Biochemist: The target is a KTSC domain-containing protein from Brochothrix, possibly just one domain of it, and the binder is a nanobody.

Target sequence: MNMHPVVSETISSIGYNQTKQELHVKLAATTYAYLNVPSYIFQGLMSAASKGEYYNVYIENSFEFRSVVEA

Starting nanobody: QVQLQESGGGLVQAGGSLRLSCAASGGTSSILYMAWFRQAPGKAREFAAGIIIANGRTDYEDSVKGRFTISRDNAKNTMYLQMNSLKPEDTAVYYCAALARVSDSDGYRPKLKYYWGKGTQVTVSS

Predicted starting complex, target first:
């Protein structure tokens, strides 16, 4: 999955897989993979003035997720 | 609790058409987004088509774009998937999904929750 750097105090990069509707959000050294995220939620995140606030409100507590383990 | 019931699946020859229906009940005014996902044998479930309830905007996975059309009858709380020019690779279990707002007065944050149908089988023979 291609991760794209973003300007945010809390999020360093974001990636999205449309086929799986899987949204990856990198926070510090940890990437969280959120499941079944509609593309309009991803588009809202990418266009948000505060990506951290958008994430906290619409994503963090709304979708199932897994941690992406990085060696 | 939102409940979803799919119908319209079956066996069809390649090049044929099917129309899937998903009837929603229970708490339907909280639904923000509805979608069809599909799972082919031995593959992960994948998004096929979705529709935003408030504005009717639709989105499609590339392999179905131009062949599948998602629509919704708001008066009947029913979503449809018109599938044309079907191919053997469209063979899958098709799941209806609804993303709804969950408002809990004891929770201080709104959140969204998915509700899922049981799925309907679509088989496209060559």
């Amino acid at each position: 999955m291609n991760m794209h750097p973003v300007v945010s105090e809390t999020i360093s990069s974001i990636g999205y897989n449309q086929t799986k509707q899987e949204l990856h959000v990198k926070l510090a050294a940890t990437t969280y993979a959120y499941l079944n995220v509609p593309s309009y939620i991803f588009q809202g995140l990418m266009s948000a003035a505060s990506k951290g606030e958008y994430y906290n409100v619409y994503i963090e507590n709304s979708f199932e997720f897994r941690s992406v383990v990085e060696a | 609790q939102v409940q979803l019931q799919e119908s319209g699946g079956g066996l069809v020859q390649a090049g044929g058409s099917l129309r899937l229906s998903c009837a929603a009940s229970g708490g339907t005014s909280s639904i923000l987004y509805m979608a069809w996902f599909r799972q082919a044998p031995g593959k992960a479930r994948e998004f096929a088509a979705g529709i935003i309830i408030a504005n009717g905007r639709t989105d499609y996975e590339d392999s179905v774009k131009g062949r599948f059309t998602i629509s919704r009858d708001n008066a009947k709380n029913t979503m449809y998937l018109q599938m044309n020019s079907l191919k053997p690779e469209d063979t899958a279990v098709y799941y209806c999904a609804a993303l709804a707002r969950v408002s809990d007065s004891d929770g201080y944050r709104p959140k969204l929750k998915y509700y899922w149908g049981k799925g309907t089988q679509v088989t496209v023979s060559s």

How do they sit together?

Structural biologist: All structures and outcomes here are computed, and none has been checked by experiment. Numbering runs sequentially along each chain, not by an antibody scheme. From CDR1, Tyr33 hydrogen-bonds to target Gln21 and lies against Pro38 and Tyr40. In CDR2, Ile52 meets target Tyr40, while Asp59 hydrogen-bonds to Gln18 and Ser39. CDR3 places Leu99 and Tyr114 against target Phe63 and also reaches Asn36, Asn56 and Ser62. Framework residues cover target Thr19, Gln21 and Asn36.

Biochemist: What does Leu99Pro do in CDR3?

Structural biologist: It is predicted to be strongly deleterious. Leucine rests on target Pro38 and Phe63, whereas the proline design has no reliable placement. Proline shortens that hydrophobic reach and constrains the backbone, and either could matter.

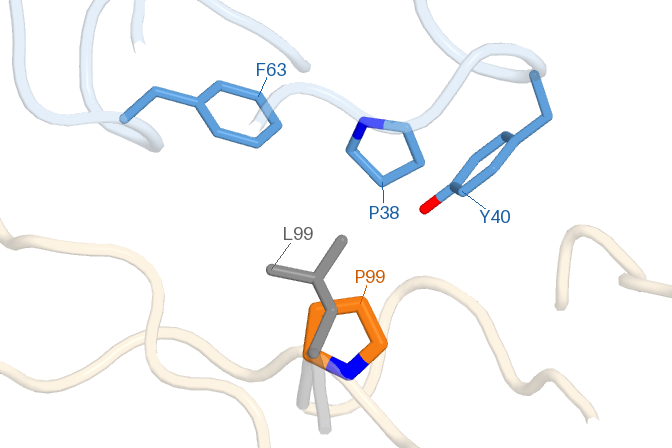
Leu99Pro beside target Pro38, Tyr40 and Phe63, with the old side chain gray, the new one orange and target residues blue. Each close-up shows one of several predicted models, with close polar atoms joined by dashes; the description keeps to bonds found in a majority of the models.

Biochemist: And Leu32Glu, in CDR1?

Structural biologist: That is a predicted gain. Leucine only grazes target Tyr40, but glutamate hydrogen-bonds to it, plausibly because a carboxylate suits the phenolic hydroxyl. Although binder Trp116 loses its packing on target Asn36, this design becomes the parent sequence, on which further substitutions are made.

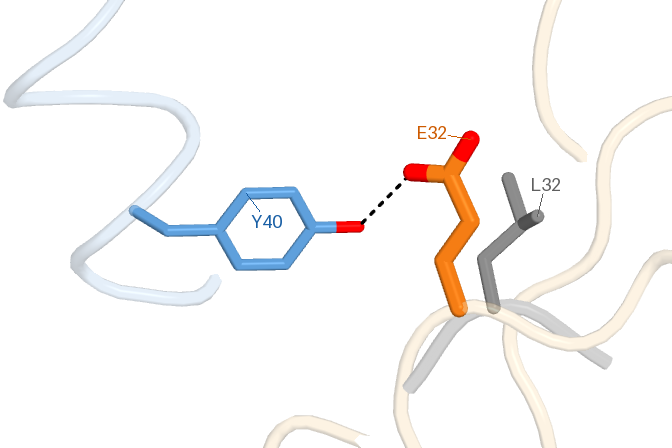
Leu32Glu with target Tyr40.

Biochemist: What about its neighbor, Tyr33Asn?

Structural biologist: The calculation strongly disfavors it. Tyrosine combines a hydrogen bond to target Gln21 with packing on Pro38 and Tyr40. With asparagine the nanobody sits differently, and this residue hydrogen-bonds to target Thr30, Tyr32 and the Ala29 backbone. A small amide probably cannot do both of the tyrosine's jobs.

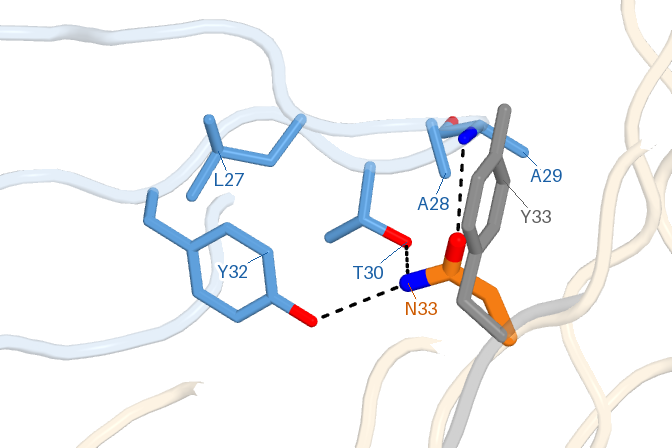
Tyr33Asn near target Ala29, Thr30 and Tyr32, with the earlier binder superimposed on the new pose.

Biochemist: How does Asp59Thr fare in CDR2?

Structural biologist: It is predicted to be neutral, so Asp59 stays. Aspartate hydrogen-bonds to target Ser39, while threonine only brushes Gln18 and Ser39. That bond appears dispensable.

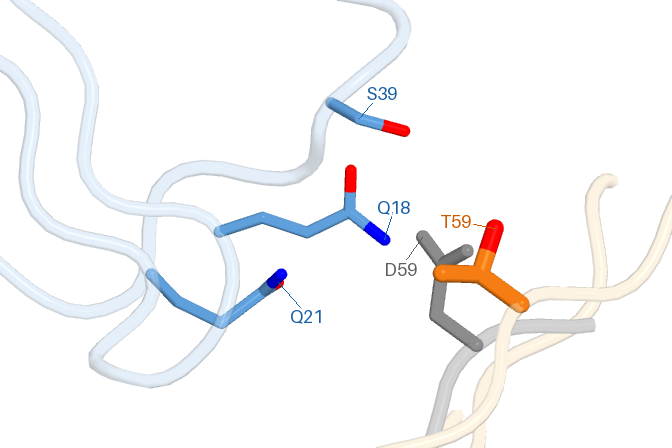
Asp59Thr with target Gln18, Gln21 and Ser39.

Biochemist: And Leu99Ile?

Structural biologist: It gives a poorer predicted binder. Both isomers pack against target Pro38 and Phe63, so the contacts don't explain the difference. Isoleucine branches closer to the backbone and may fit less comfortably.

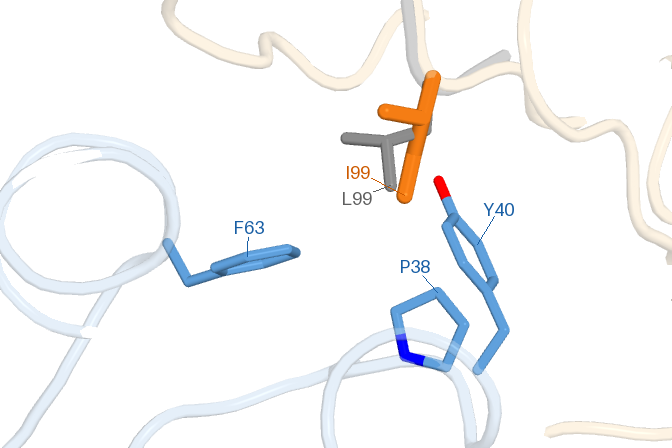
Leu99Ile with target Pro38, Tyr40 and Phe63.

Biochemist: What happens with Leu99Asn?

Structural biologist: The predicted loss is large. Leucine's packing on target Pro38 and Phe63 gives way to an uncertain pose. Asparagine is similar in size, but its polar amide is presumably a poor partner for those nonpolar rings.

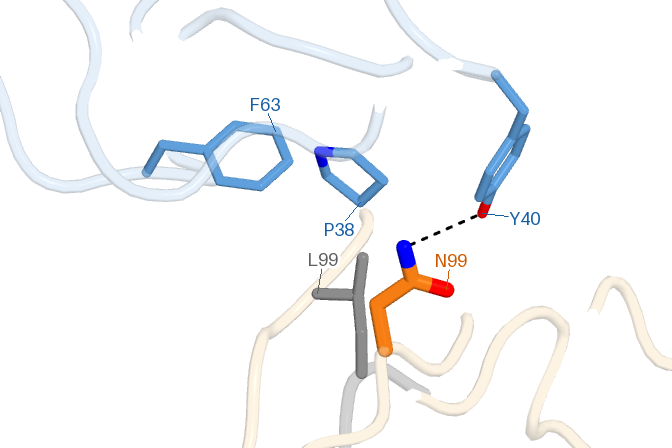
Leu99Asn with target Pro38, Tyr40 and Phe63.

Biochemist: How about Tyr114Phe, further along CDR3?

Structural biologist: It is heavily disfavored by the calculation. The ring still packs against target Asn36 and Phe63, but the hydrogen bond to the Asn36 backbone disappears, as does the one from binder Tyr33 to target Gln21. Only a hydroxyl is removed, which suggests that it helps position the wider interface.

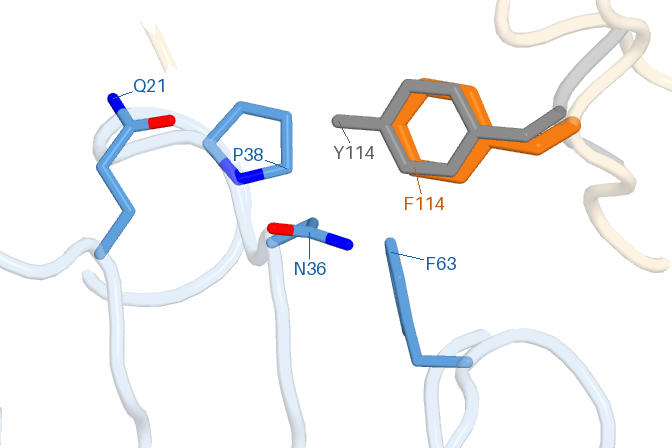
Tyr114Phe with target Gln21, Asn36, Pro38 and Phe63.

Biochemist: What does Ile52Val do in CDR2?

Structural biologist: It is predicted to be beneficial, and joins Glu32 in the parent sequence. Valine packs on target Tyr40, as isoleucine does, while binder Asp59 loses its hydrogen bond to target Ser39. The contacts don't account for the gain, though a smaller side chain may sit more easily against the ring.

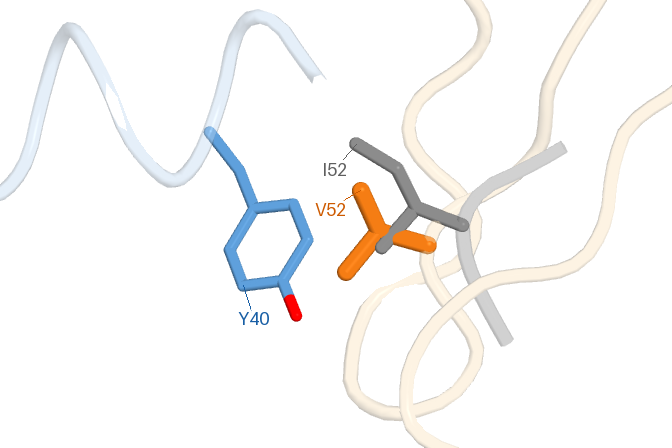
Ile52Val with target Tyr40.

Biochemist: And Pro110Val, in CDR3?

Structural biologist: The prediction is essentially unchanged, so the parent sequence stands. Proline has no consistent target contact, and valine just skims target Val57. Binder Asp59 regains its bond to target Ser39 and binder Leu112 packs on target Phe63, without evident benefit.

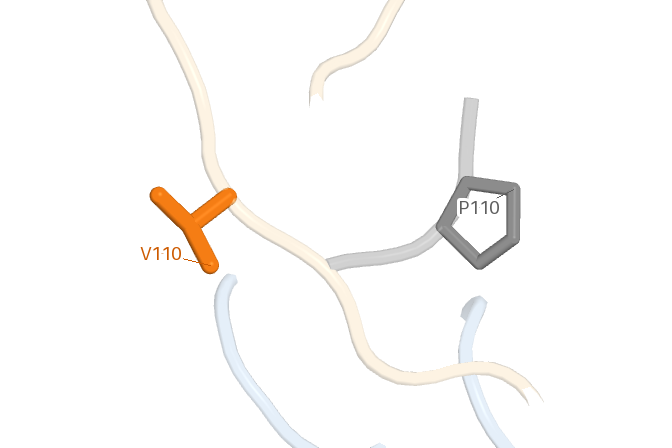
Pro110Val, with the earlier binder superimposed on the new pose and no target residue near enough to show.

Biochemist: What about Asp106Ser, in the same loop?

Structural biologist: This design is predicted to be neutral and is not carried forward. Neither side chain keeps a contact with the target, so the charge probably matters little. Elsewhere, binder Asp62 gains a hydrogen bond to target Thr19.

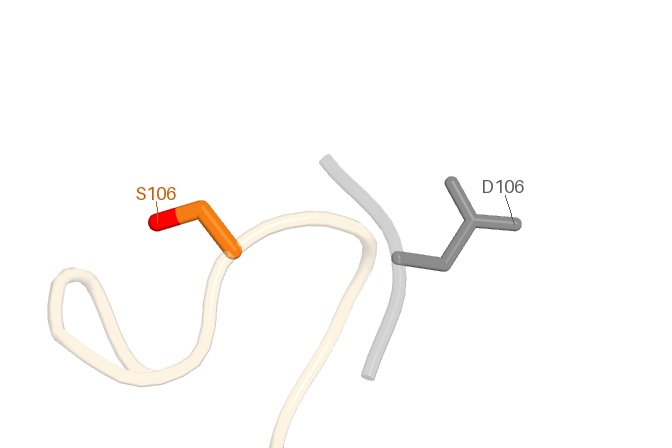
Asp106Ser, with the earlier binder overlaid on the new pose and no target residue within drawing range.

Biochemist: How does Pro110Leu compare?

Structural biologist: It brings neither a predicted gain nor a loss. Leucine makes glancing contact with target Val57 where proline makes no steady one, apparently burying too little surface to count.

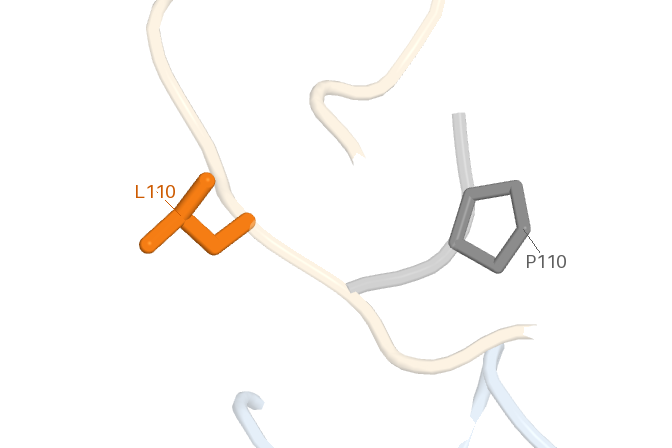
Pro110Leu, with the earlier binder aligned to the new pose and no target residue close enough to appear.

Biochemist: And Lys111His, next door?

Structural biologist: The calculation rates it level with the parent sequence, which keeps Lys111. Lysine lightly touches target Val57 and Ser62, while histidine packs against target Asn61 and Ser62. Binder Asp59 and Asp62 also gain hydrogen bonds to target Ser39 and Thr19, respectively. More contacts need not mean a better prediction.

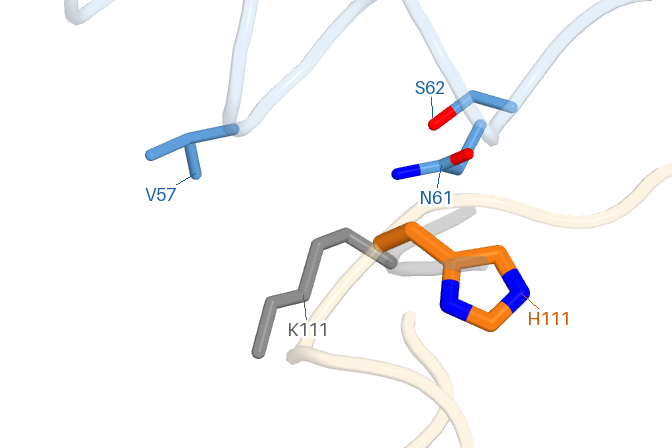
Lys111His with target Val57, Asn61 and Ser62.

Biochemist: What does Pro110Arg do?

Structural biologist: It is predicted to be neutral, and proline stays. Arginine reaches target Asn61, which proline does not, and the same bonds from binder Asp59 and Asp62 appear. With hydrophobic and charged side chains both tolerated, this position seems peripheral.

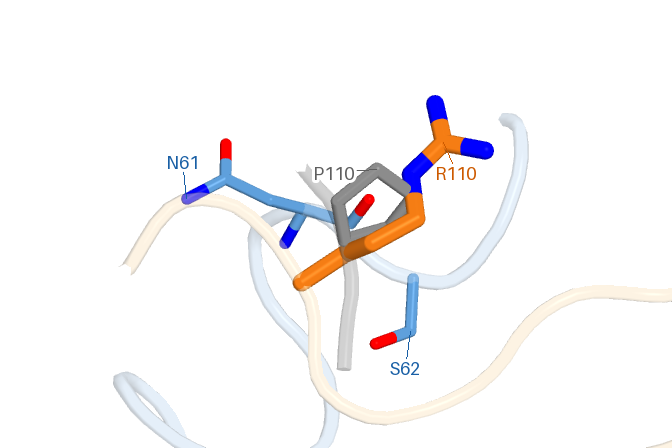
Pro110Arg with target Asn61 and Ser62.

Biochemist: How about Tyr114Asp?

Structural biologist: That makes a far poorer predicted binder. Tyrosine bonds to the target Asn36 backbone and packs on Asn36 and Phe63, whereas aspartate leaves no dependable pose. A short, charged side chain probably replaces neither the ring nor its distant hydroxyl.

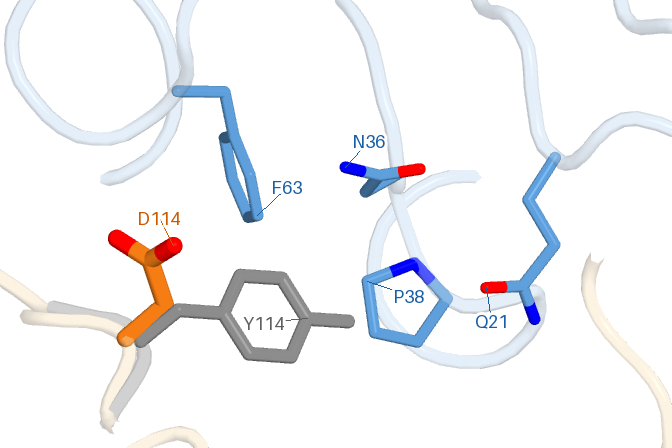
Tyr114Asp near target Gln21, Asn36, Pro38 and Phe63, with the variant superimposed on the earlier design's pose.

Biochemist: And Asp59Ser?

Structural biologist: The result is a predicted loss. In this parent sequence, aspartate only grazes target Gln18, Gln21 and Ser39, and serine grazes Gln18 alone. Binder Tyr33 loses its bond to target Gln21, and binder Glu61 its packing on target Thr19. Since threonine is tolerated in the earlier parent sequence, bulk may matter more here than charge.

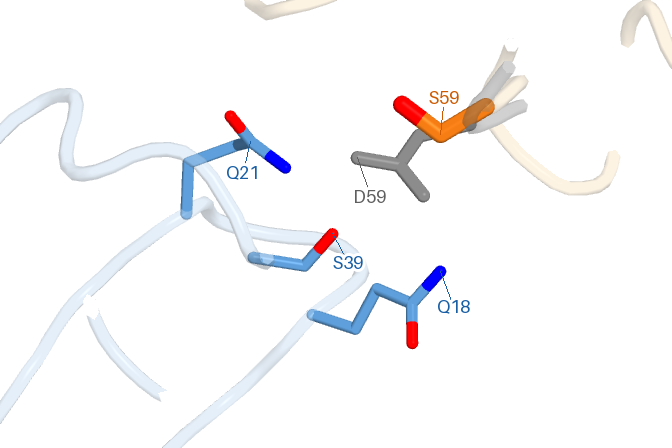
Asp59Ser with target Gln18, Gln21 and Ser39.

Biochemist: What happens with Leu99Gly?

Structural biologist: It is predicted to be severely deleterious. The side chain that covers target Pro38 and Phe63 is gone, and no convincing pose emerges. Glycine likely leaves a gap and loosens the loop.

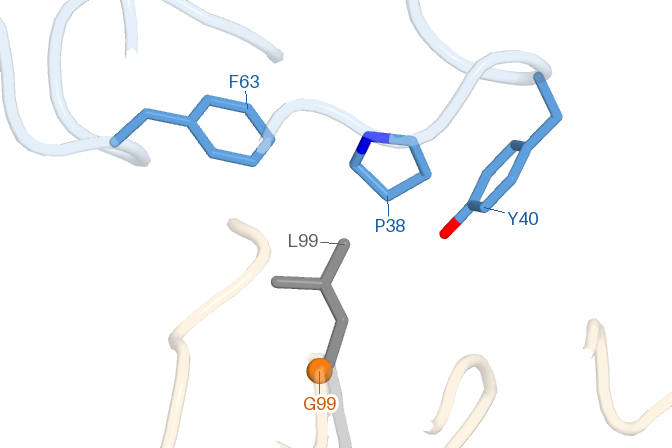
Leu99Gly with target Pro38, Tyr40 and Phe63.

Biochemist: And Tyr114Leu?

Structural biologist: The calculation disfavors it by a wide margin. Leucine still packs on target Asn36 but lacks tyrosine's backbone hydrogen bond and its contact with Phe63. Binder Arg57 gains a bond to target Gln43, and binder Trp116 returns to target Asn36, yet these don't compensate. Hydrophobicity alone seems insufficient here.

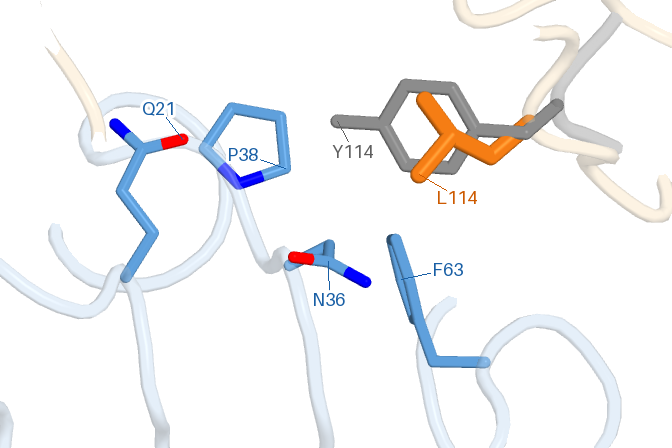
Tyr114Leu with target Gln21, Asn36, Pro38 and Phe63.

Biochemist: Which design comes out best overall?

Structural biologist: Leu32Glu + Ile52Val, a far better predicted binder than the starting nanobody, with a confidently modelled interface.

Its sequence: QVQLQESGGGLVQAGGSLRLSCAASGGTSSIEYMAWFRQAPGKAREFAAGIVIANGRTDYEDSVKGRFTISRDNAKNTMYLQMNSLKPEDTAVYYCAALARVSDSDGYRPKLKYYWGKGTQVTVSS

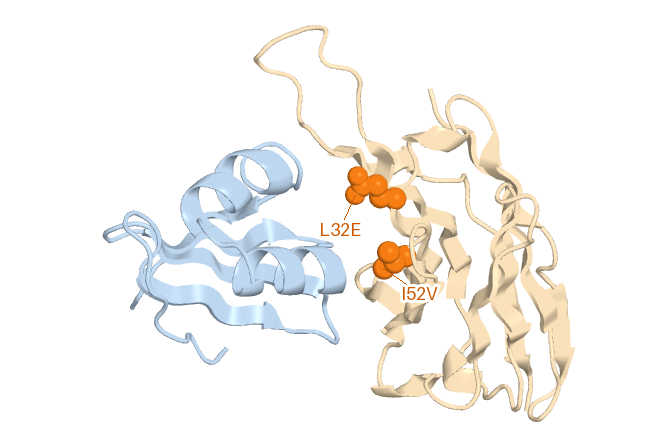
The final complex, with the target pale blue, the binder pale orange and the substituted side chains Glu32 and Val52 as orange spheres.

Biochemist: So what does this target want from a binder?

Structural biologist: The predictions favor three anchors on the binder. Leu99 supplies a suitably shaped hydrophobic side chain for target Pro38 and Phe63. Tyr114 supplies a ring and a hydrogen bond to the target Asn36 backbone. Tyr33 links target Gln21, Pro38 and Tyr40. Around that helical Tyr40, they favor a hydrogen-bonding glutamate at binder position 32 and a compact valine at 52.

Binder positions 106, 110 and 111 accept the substitutions tried without improving, and 59 tolerates threonine, though serine is disfavored. The changes to avoid, by these predictions, are shrinking Tyr33, removing the hydroxyl or ring of Tyr114, and making position 99 polar, beta-branched, proline or glycine.